The target, a MazF family transcriptional regulator from Ignavibacteriota, has this sequence (possibly one domain of the protein): MGAFTSGIVVLIPFPFSDLSQSKVRPALILAETKQNEYVLCQITSKAYSDSQAIEITNEDFQNGGLKKVSYVRTSKLFTGSGELFLSQAGELSNIKFNLIIDQIIQMFSSEKRKS

The starting design, an 89-residue minibinder, has this one: QNDYSATLYEDEDGDYWLVGNLGSGRAISYQVDPDAGIEDIEISRSSSGRNYIVTVDLARDGQRLVFELDDATREEAEAFAELVREILQ

Backbone model:
Amino acid sequence: MGAFTSGIVVLIPFPFSDLSQSKVRPALILAETKQNEYVLCQITSKAYSDSQAIEITNEDFQNGGLKKVSYVRTSKLFTGSGELFLSQAGELSNIKFNLIIDQIIQMFSSEKRKS
Amino acid sequence: QNDYSATLYEDEDGDYWLVGNLGSGRAISYQVDPDAGIEDIEISRSSSGRNYIVTVDLARDGQRLVFELDDATREEAEAFAELVREILQ
């Protein structure tokens, strides 16, 4: 169990709240919050009507990758323990990762209260 | 203790992932077409000579899977290769 860093795509068991089905899902590590605990967002290969999803292709990976054009769903944030990650699937380029982070920052910034 | 294994998972989108445990707590995953068929499996030594590498070439899509096994014996690498063969046929 090596350390994971932001920008890494991991494969995790999902969903944990529904024990009737056991599936996996790729997810992007956004930040480490405590030792071996992370904030992530979901990755999907399905083209949803999600205006906030960011398209990623194999050109966006500096290591590893995915077979299909996929989408980072910046609205689907969750936390998870690195103990549950099955494997590393790849690592996004710094440019693409920063675009994703910028969009998440903008999403939260738009909710700031005005004084 | 090193465990070398391979497992095929289906994700929520219906895509498939082959996960290889490589020893020393390391794992790698490849998104695969489980129907691609195996064109070839080779076992070789890493450039340093320290590790065995199992390389799998898939037939239909030309995908190459590379599994460098930490501290495996030849026999362990052969067993790993056979697990992959049985999973991907």

The site is a stretch of target strands and loops. The binder's first strand and the following loop lie along target Val24 and Arg25 and reach Thr44 to Lys46. From its second strand, Trp17 rests on target Leu11, Pro26, Leu66 and Ala89, while its third strand meets target Ser87, Gln88 and Lys67. All structures and changes in binding described here are computed, and none is measured in the lab.

With I28Y, the predicted affinity of the binder for the target rises sharply. Ile28, on the binder's third strand, only grazes target Ser87 and Gln88, whereas tyrosine settles against Gln88 and Ala89. Its broad ring probably covers surface that the shorter, branched side chain cannot reach. This design becomes the current lead.

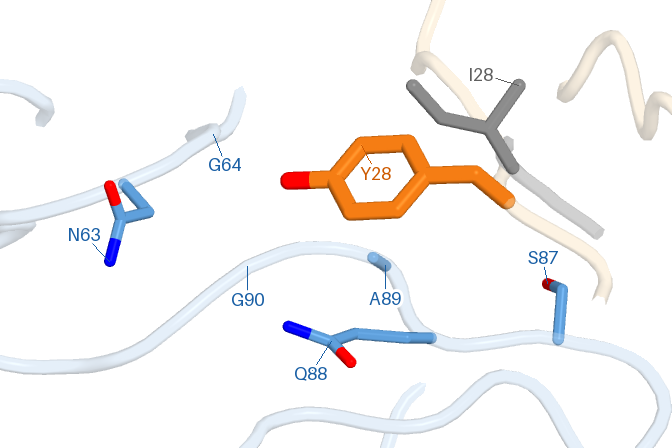
I28Y beside target Ser87, Gln88 and Ala89, with the old side chain in gray, the new one in orange and target residues in blue. Dashes in these pictures mark polar contacts in a single prediction; the discussion ignores those that don't recur across predictions.

The predicted outcome of D11E+S29T is a large loss of engagement, and the lead stays. On the first strand, Glu11 keeps Asp11's contact with target Val24 and adds Pro26. On the third, Thr29 still hydrogen-bonds to target Ser87 and packs more widely, but loses Ser29's backbone pairing with Gln88, as does binder Ala27. Threonine's extra methyl may push the strands apart, though the two mutations cannot be separated here.

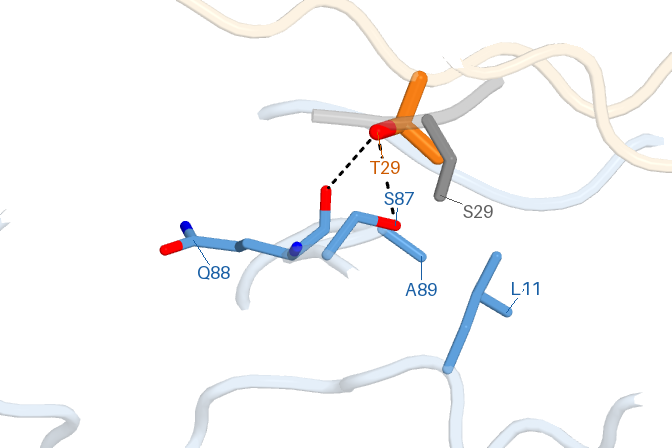
S29T with target Leu11, Ser87, Gln88 and Ala89.

For modelled binding, E10Y+W17F+S29Q is strongly detrimental and is dropped. No reliable complex emerges, so we have only the old contacts to go on. Binder Glu10 hardly meets the target, but Trp17 covers a hydrophobic patch and Ser29 bonds to target Ser87 and Gln88. A smaller ring at 17 or a longer side chain at 29 could each spoil the fit.

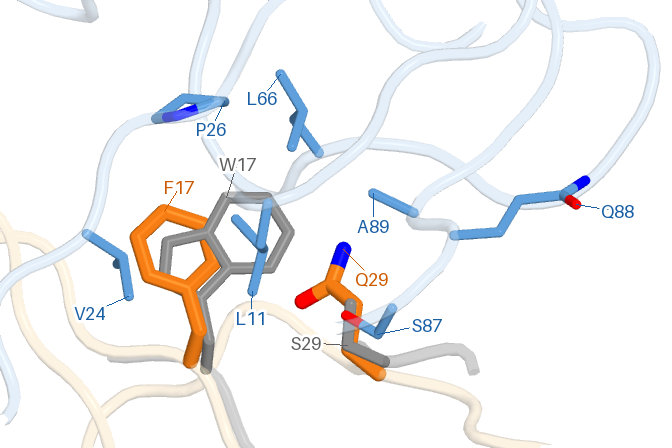
W17F and S29Q among target Leu11, Pro26, Leu66, Ser87, Gln88 and Ala89.

With D11E+D13P, predicted affinity falls, so the lead is unchanged. In the binder's loop, Asp13 hydrogen-bonds to target Thr44 and the backbone of Ser45 and lies against Lys46. Proline has no polar side chain and makes no lasting contact. Glu11 spreads onto target Arg25 and Pro26, but binder Glu12 and Asp15 lose hydrogen bonds to Val24 and Ser45, respectively, suggesting that the whole turn is disturbed.

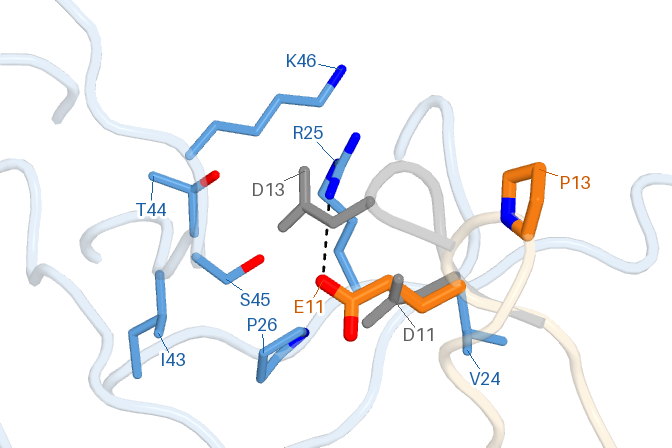
D11E and D13P near target Val24 to Pro26 and Thr44 to Lys46.

E12F+S29M+V32D brings a loss of predicted engagement and is set aside. Phe12 gives up Glu12's salt bridge with target Arg25 but keeps the backbone bond to Val24 and much of the packing. Met29 lies against target Leu11, Ser87 and Ala89 without any of serine's hydrogen bonds, and binder Ala27 loses its pairing with Gln88. Asp32 sheds valine's faint contact with target Lys67. The weakened strand pairing is a plausible cause.

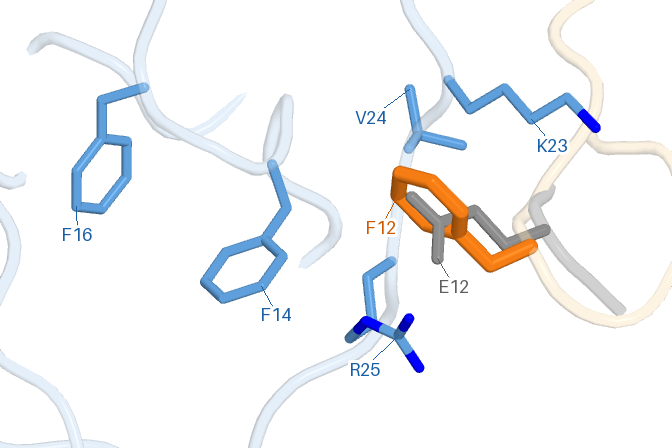
E12F beside target Phe14, Phe16, Lys23, Val24 and Arg25.

D11S+S29D is predicted to be very harmful to binding, and the lead holds. The variant has no dependable pose. Serine shortens the side chain resting on target Val24, while aspartate puts a charge where binder Ser29 bonds to Ser87 and Gln88. Burying a carboxylate between paired strands is usually costly, though either change could be responsible.

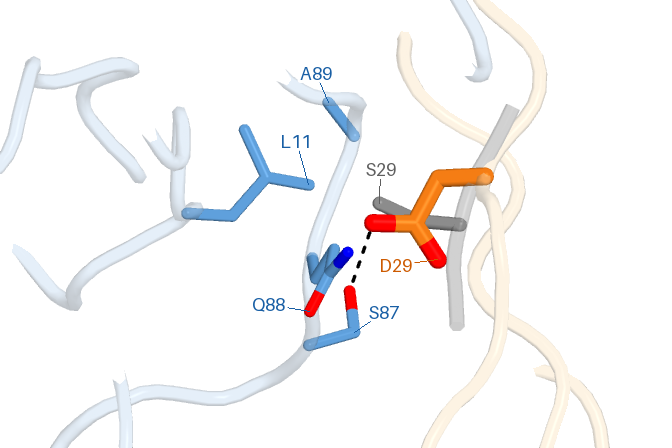
S29D against target Leu11 and Ser87 to Ala89.

With D13V+D15W, computed affinity drops steeply, and neither mutation is kept. Val13 still touches target Lys46 but cannot make aspartate's hydrogen bonds to Thr44 and Ser45. Trp15, on the second strand, retains packing on target Lys68 while losing the salt bridge to it and the hydrogen bond to Ser45. Binder Tyr9 also leaves target Leu86. Hydrophobic bulk seems a poor substitute in this polar corner.

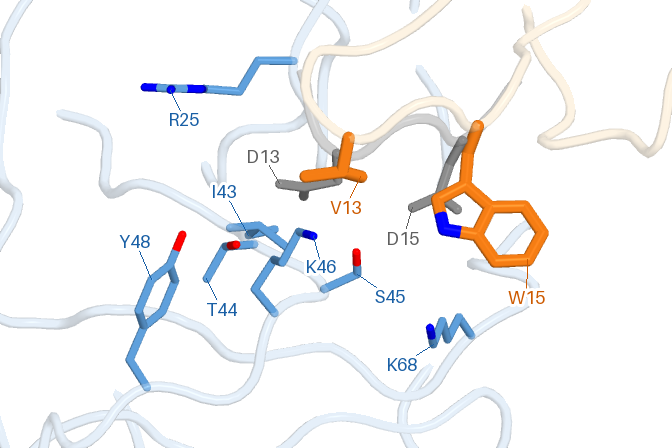
D13V and D15W facing target Thr44, Ser45, Lys46 and Lys68.

The modelled result of A27S+S29D is a large loss, leaving the lead in place. In the lead, loop residue Ala27 sits on target Ser87 and joins Ser29 in pairing with the backbone of Gln88. The variant cannot be placed with confidence. Both designs carrying Asp29 behave this way, which casts suspicion on it without clearing Ser27.

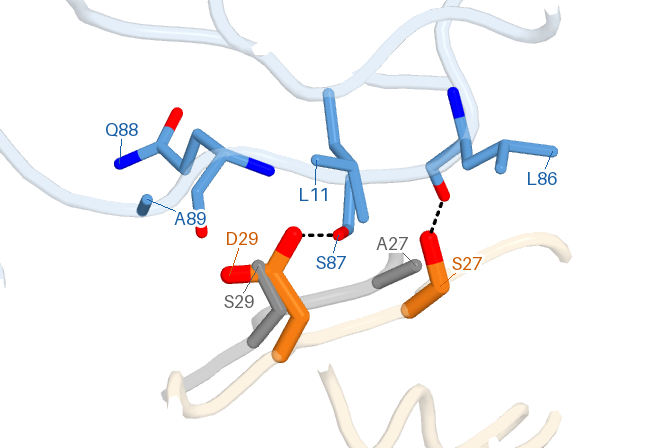
A27S and S29D alongside target Leu86 to Ala89.

For predicted binding, Y9W+E12Q+D15N is beneficial. Trp9, on the first strand, keeps tyrosine's contacts with target Val24 and Leu86 and extends to Ser22. Gln12 loses the salt bridge to target Arg25 and some packing, but holds the backbone bond to Val24. Asn15 keeps the bond to target Ser45 and swaps the Lys68 salt bridge for a hydrogen bond. Elsewhere, binder Asp13 gains a bond to Ser45 and Val19 meets Leu86. Neither salt bridge appears essential, although no single mutation can take the credit. All three enter the current lead.

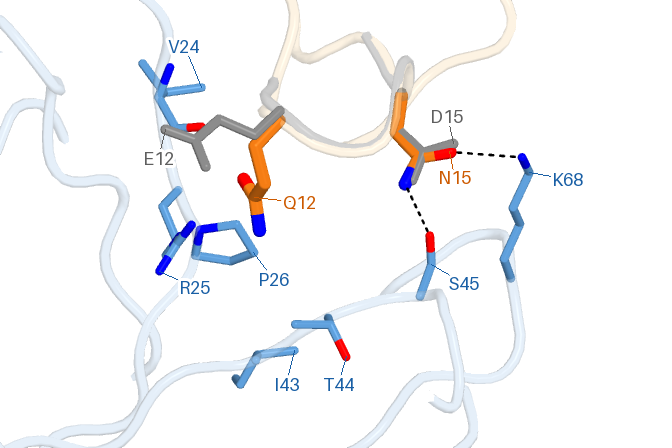
E12Q and D15N near target Val24, Arg25, Ser45 and Lys68.

With A27Q, expected affinity declines, so alanine stays. Gln27 still lies on target Ser87, but its backbone no longer pairs with Gln88, and binder Tyr28 and Ser29 form new backbone hydrogen bonds to Ser87. The larger side chain probably nudges the strand into a less favorable alignment.

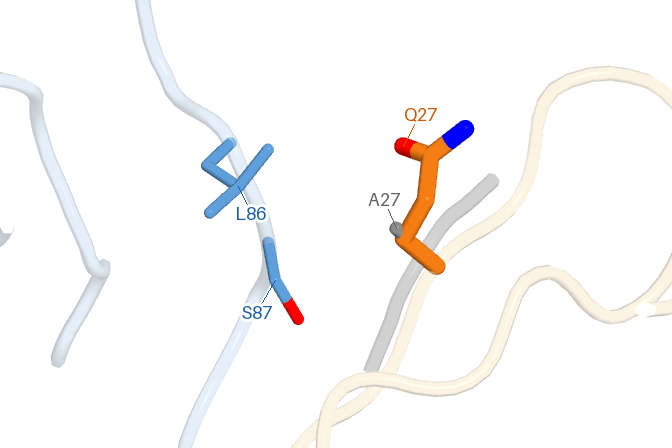
A27Q next to target Leu86 and Ser87.

The outcome of W9Y+Q12D+Y28I is a heavy loss of predicted engagement, and the lead is retained. Tyr9 no longer reaches target Ser22. Ile28 barely meets the surface, whereas Tyr28 in the lead packs on target Gln88 and bonds to the backbone of Gly64. Asp12 forms a salt bridge with target Arg25 and touches Phe14, but loses the backbone bond to Val24. Binder Glu10 also gains a salt bridge, to Lys23. Added charge pairs apparently cannot make up for the lost packing and hydrogen bonds.

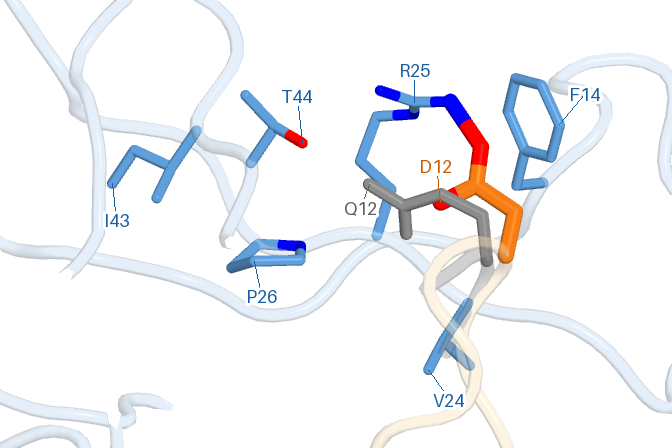
Q12D with target Phe14, Val24 and Arg25.

D11H+V32T is strongly unfavorable for modelled binding and is discarded. Binder Asp11 rests on target Val24, while Val32 only brushes Lys67. Without a trustworthy pose the cause is uncertain, but a ring at 11 looks more disruptive than swapping a peripheral valine for the similarly shaped threonine.

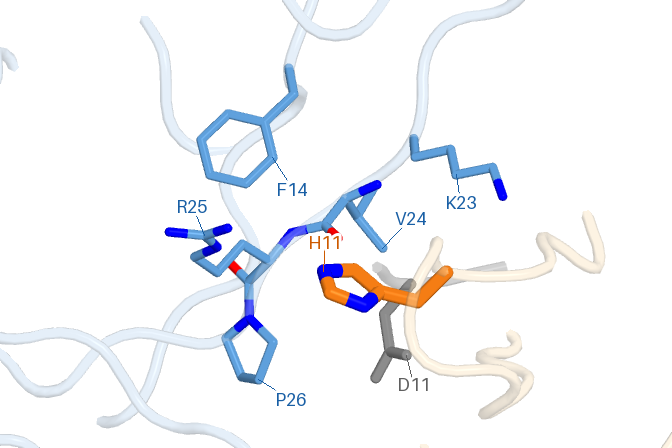
D11H laid onto the earlier design's pose, near target Lys23 to Pro26.

With V19E, predicted affinity falls a long way, and valine is kept. Val19, on the binder's second strand, packs against target Leu86, whereas glutamate contacts Ser87 instead. Binder Ser29 loses a hydrogen bond to the Gln88 backbone, and Asp13 loses one to Ser45. A charge next to this hydrophobic spot probably both removes useful packing and unsettles the wider interface.

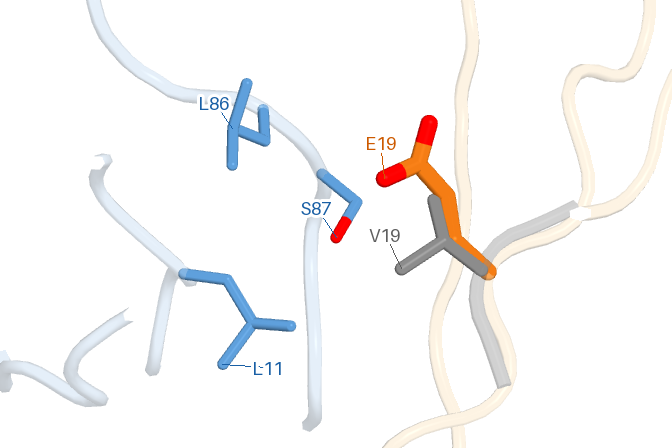
V19E beside target Leu11, Leu86 and Ser87.

Q12L+D71F yields an improvement in predicted engagement and becomes the current lead. Leu12 preserves the backbone bond to target Val24 and widens its packing from Arg25 to Phe14 and Lys23. Leucine plausibly suits that ring and the hydrocarbon stems of the two basic residues. Binder Glu10 gains a salt bridge with Lys23 and Arg26 bonds to the backbone of target Gly2 and Ala3, while Tyr28 releases Gly64. Loop position 71 has no steady target contact before or after, so the contacts cannot tell us its share.

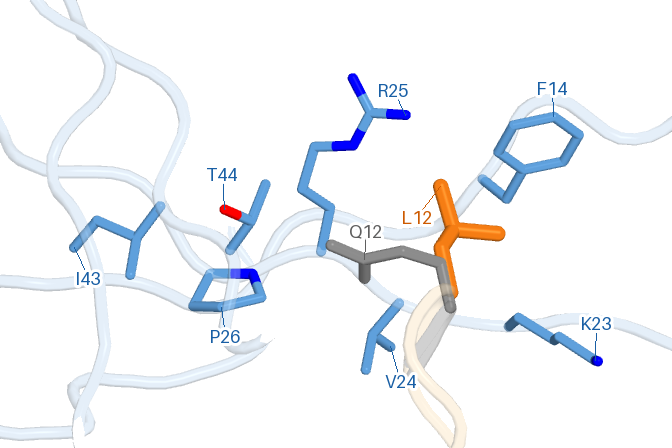
Q12L among target Phe14, Lys23, Val24 and Arg25.

For computed binding, N15Q+Q63P is favorable, and both mutations join the lead. Gln15 packs on target Ser45 and Lys68 without asparagine's hydrogen bonds. In a binder loop, Pro63 extends glutamine's contact with target Lys67 to Gly65 and Leu66. Binder Tyr30 now meets Gly64, Gln31 pairs with the Gly65 backbone and Asp13 bonds to Tyr48, although Asp61 loses its salt bridge to Lys67. A closer fit along this target loop may outweigh the lost polar contacts.

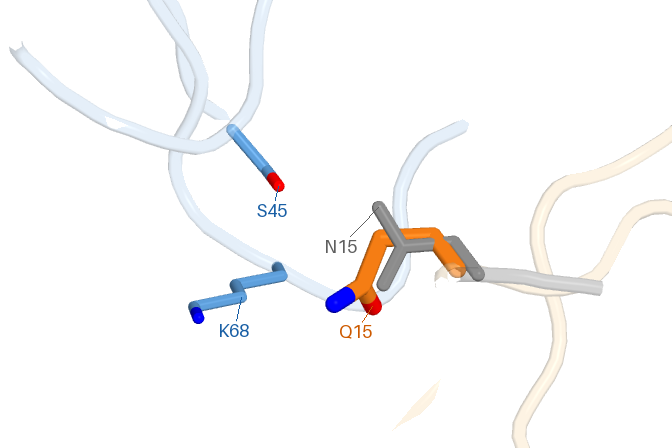
N15Q beside target Ser45 and Lys68.

With D11Y+R26K+D33E, predicted affinity plunges and no credible pose remains, so the lead stands. Tyrosine brings a large ring to Asp11's place against target Val24. Binder Arg26 bonds to target Gly2, Ala3 and Gln88 and packs on Phe4, a network that lysine's single amino group might not sustain. Glu33 lengthens a loop residue that touches target Lys67. Any of the three could contribute.

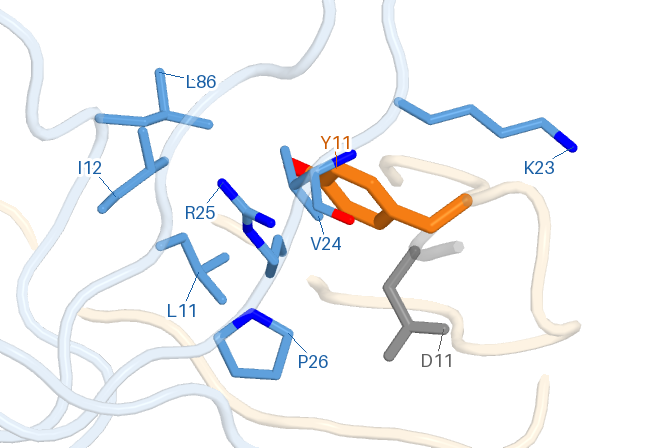
D11Y laid onto the earlier design's pose, near target Leu11, Val24, Pro26 and Leu86.

The predicted outcome of Q31W is a large loss, and glutamine stays. Gln31, on the binder's third strand, pairs with the backbone of target Gly65 and hydrogen-bonds to those of Lys67 and Lys68. Tryptophan keeps the packing on Leu66 and Lys67 but none of these bonds, and binder Asp13 lets go of Lys46 and Tyr48. A slender amide likely fits this exposed backbone in a way that a bulky ring cannot.

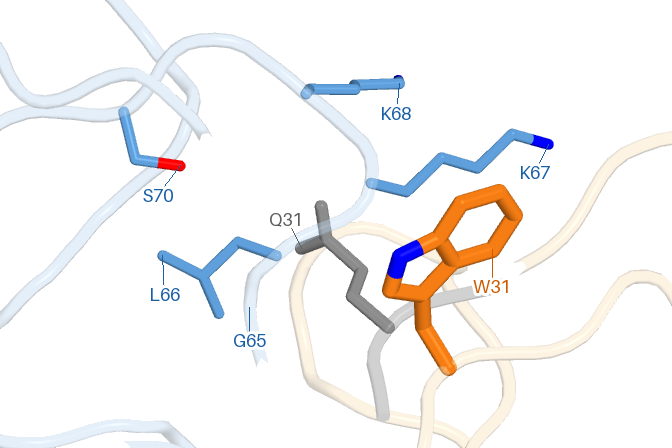
Q31W against target Gly65 to Lys68.

The best design overall carries Y9W+E12L+D15Q+I28Y+Q63P+D71F. It has a confidently modelled interface and is predicted to bind far better than the starting design. Its sequence is: QNDYSATLWEDLDGQYWLVGNLGSGRAYSYQVDPDAGIEDIEISRSSSGRNYIVTVDLARDGPRLVFELDFATREEAEAFAELVREILQ

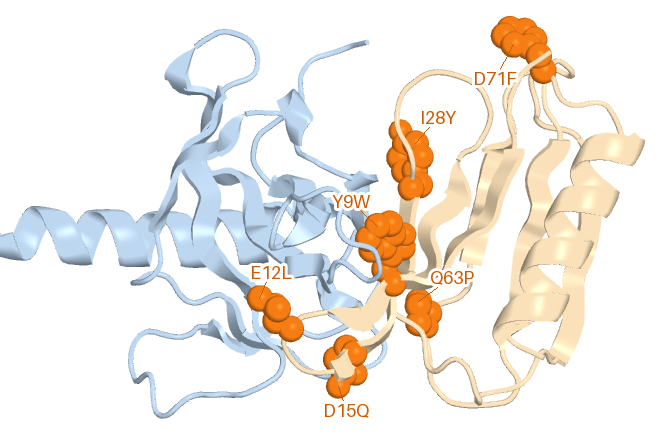
The whole final complex, with the target in pale blue, the binder in pale orange and the side chains that differ from the start as orange spheres.

For this target, the predictions favor a binder that pairs with exposed backbone at Val24, Gln88 and Gly65 and packs closely around those bonds. Single mutations give the clearest guidance: tyrosine at binder position 28 against target Gln88, a small alanine at 27, hydrophobic valine at 19 on Leu86, and glutamine at 31 to bond with the backbone of Lys67 and Lys68.

The combined mutations suggest more tentative preferences. On the binder, these are tryptophan at 9 and 17 for the hydrophobic surfaces, leucine at 12, a neutral amide at 15 and proline at 63. The predictions also favor keeping Ser29, Asp11, Asp13 and Arg26, since every design that replaces one of them fares worse, though always with other changes present. They disfavor a charge at 19 or 29, added bulk at 27, 29 or 31, a ring at 11, and loss of the polar side chain at 13. Salt bridges to target Arg25, Lys67 and Lys68 appear dispensable, and in these models are not worth pursuing at the expense of backbone pairing.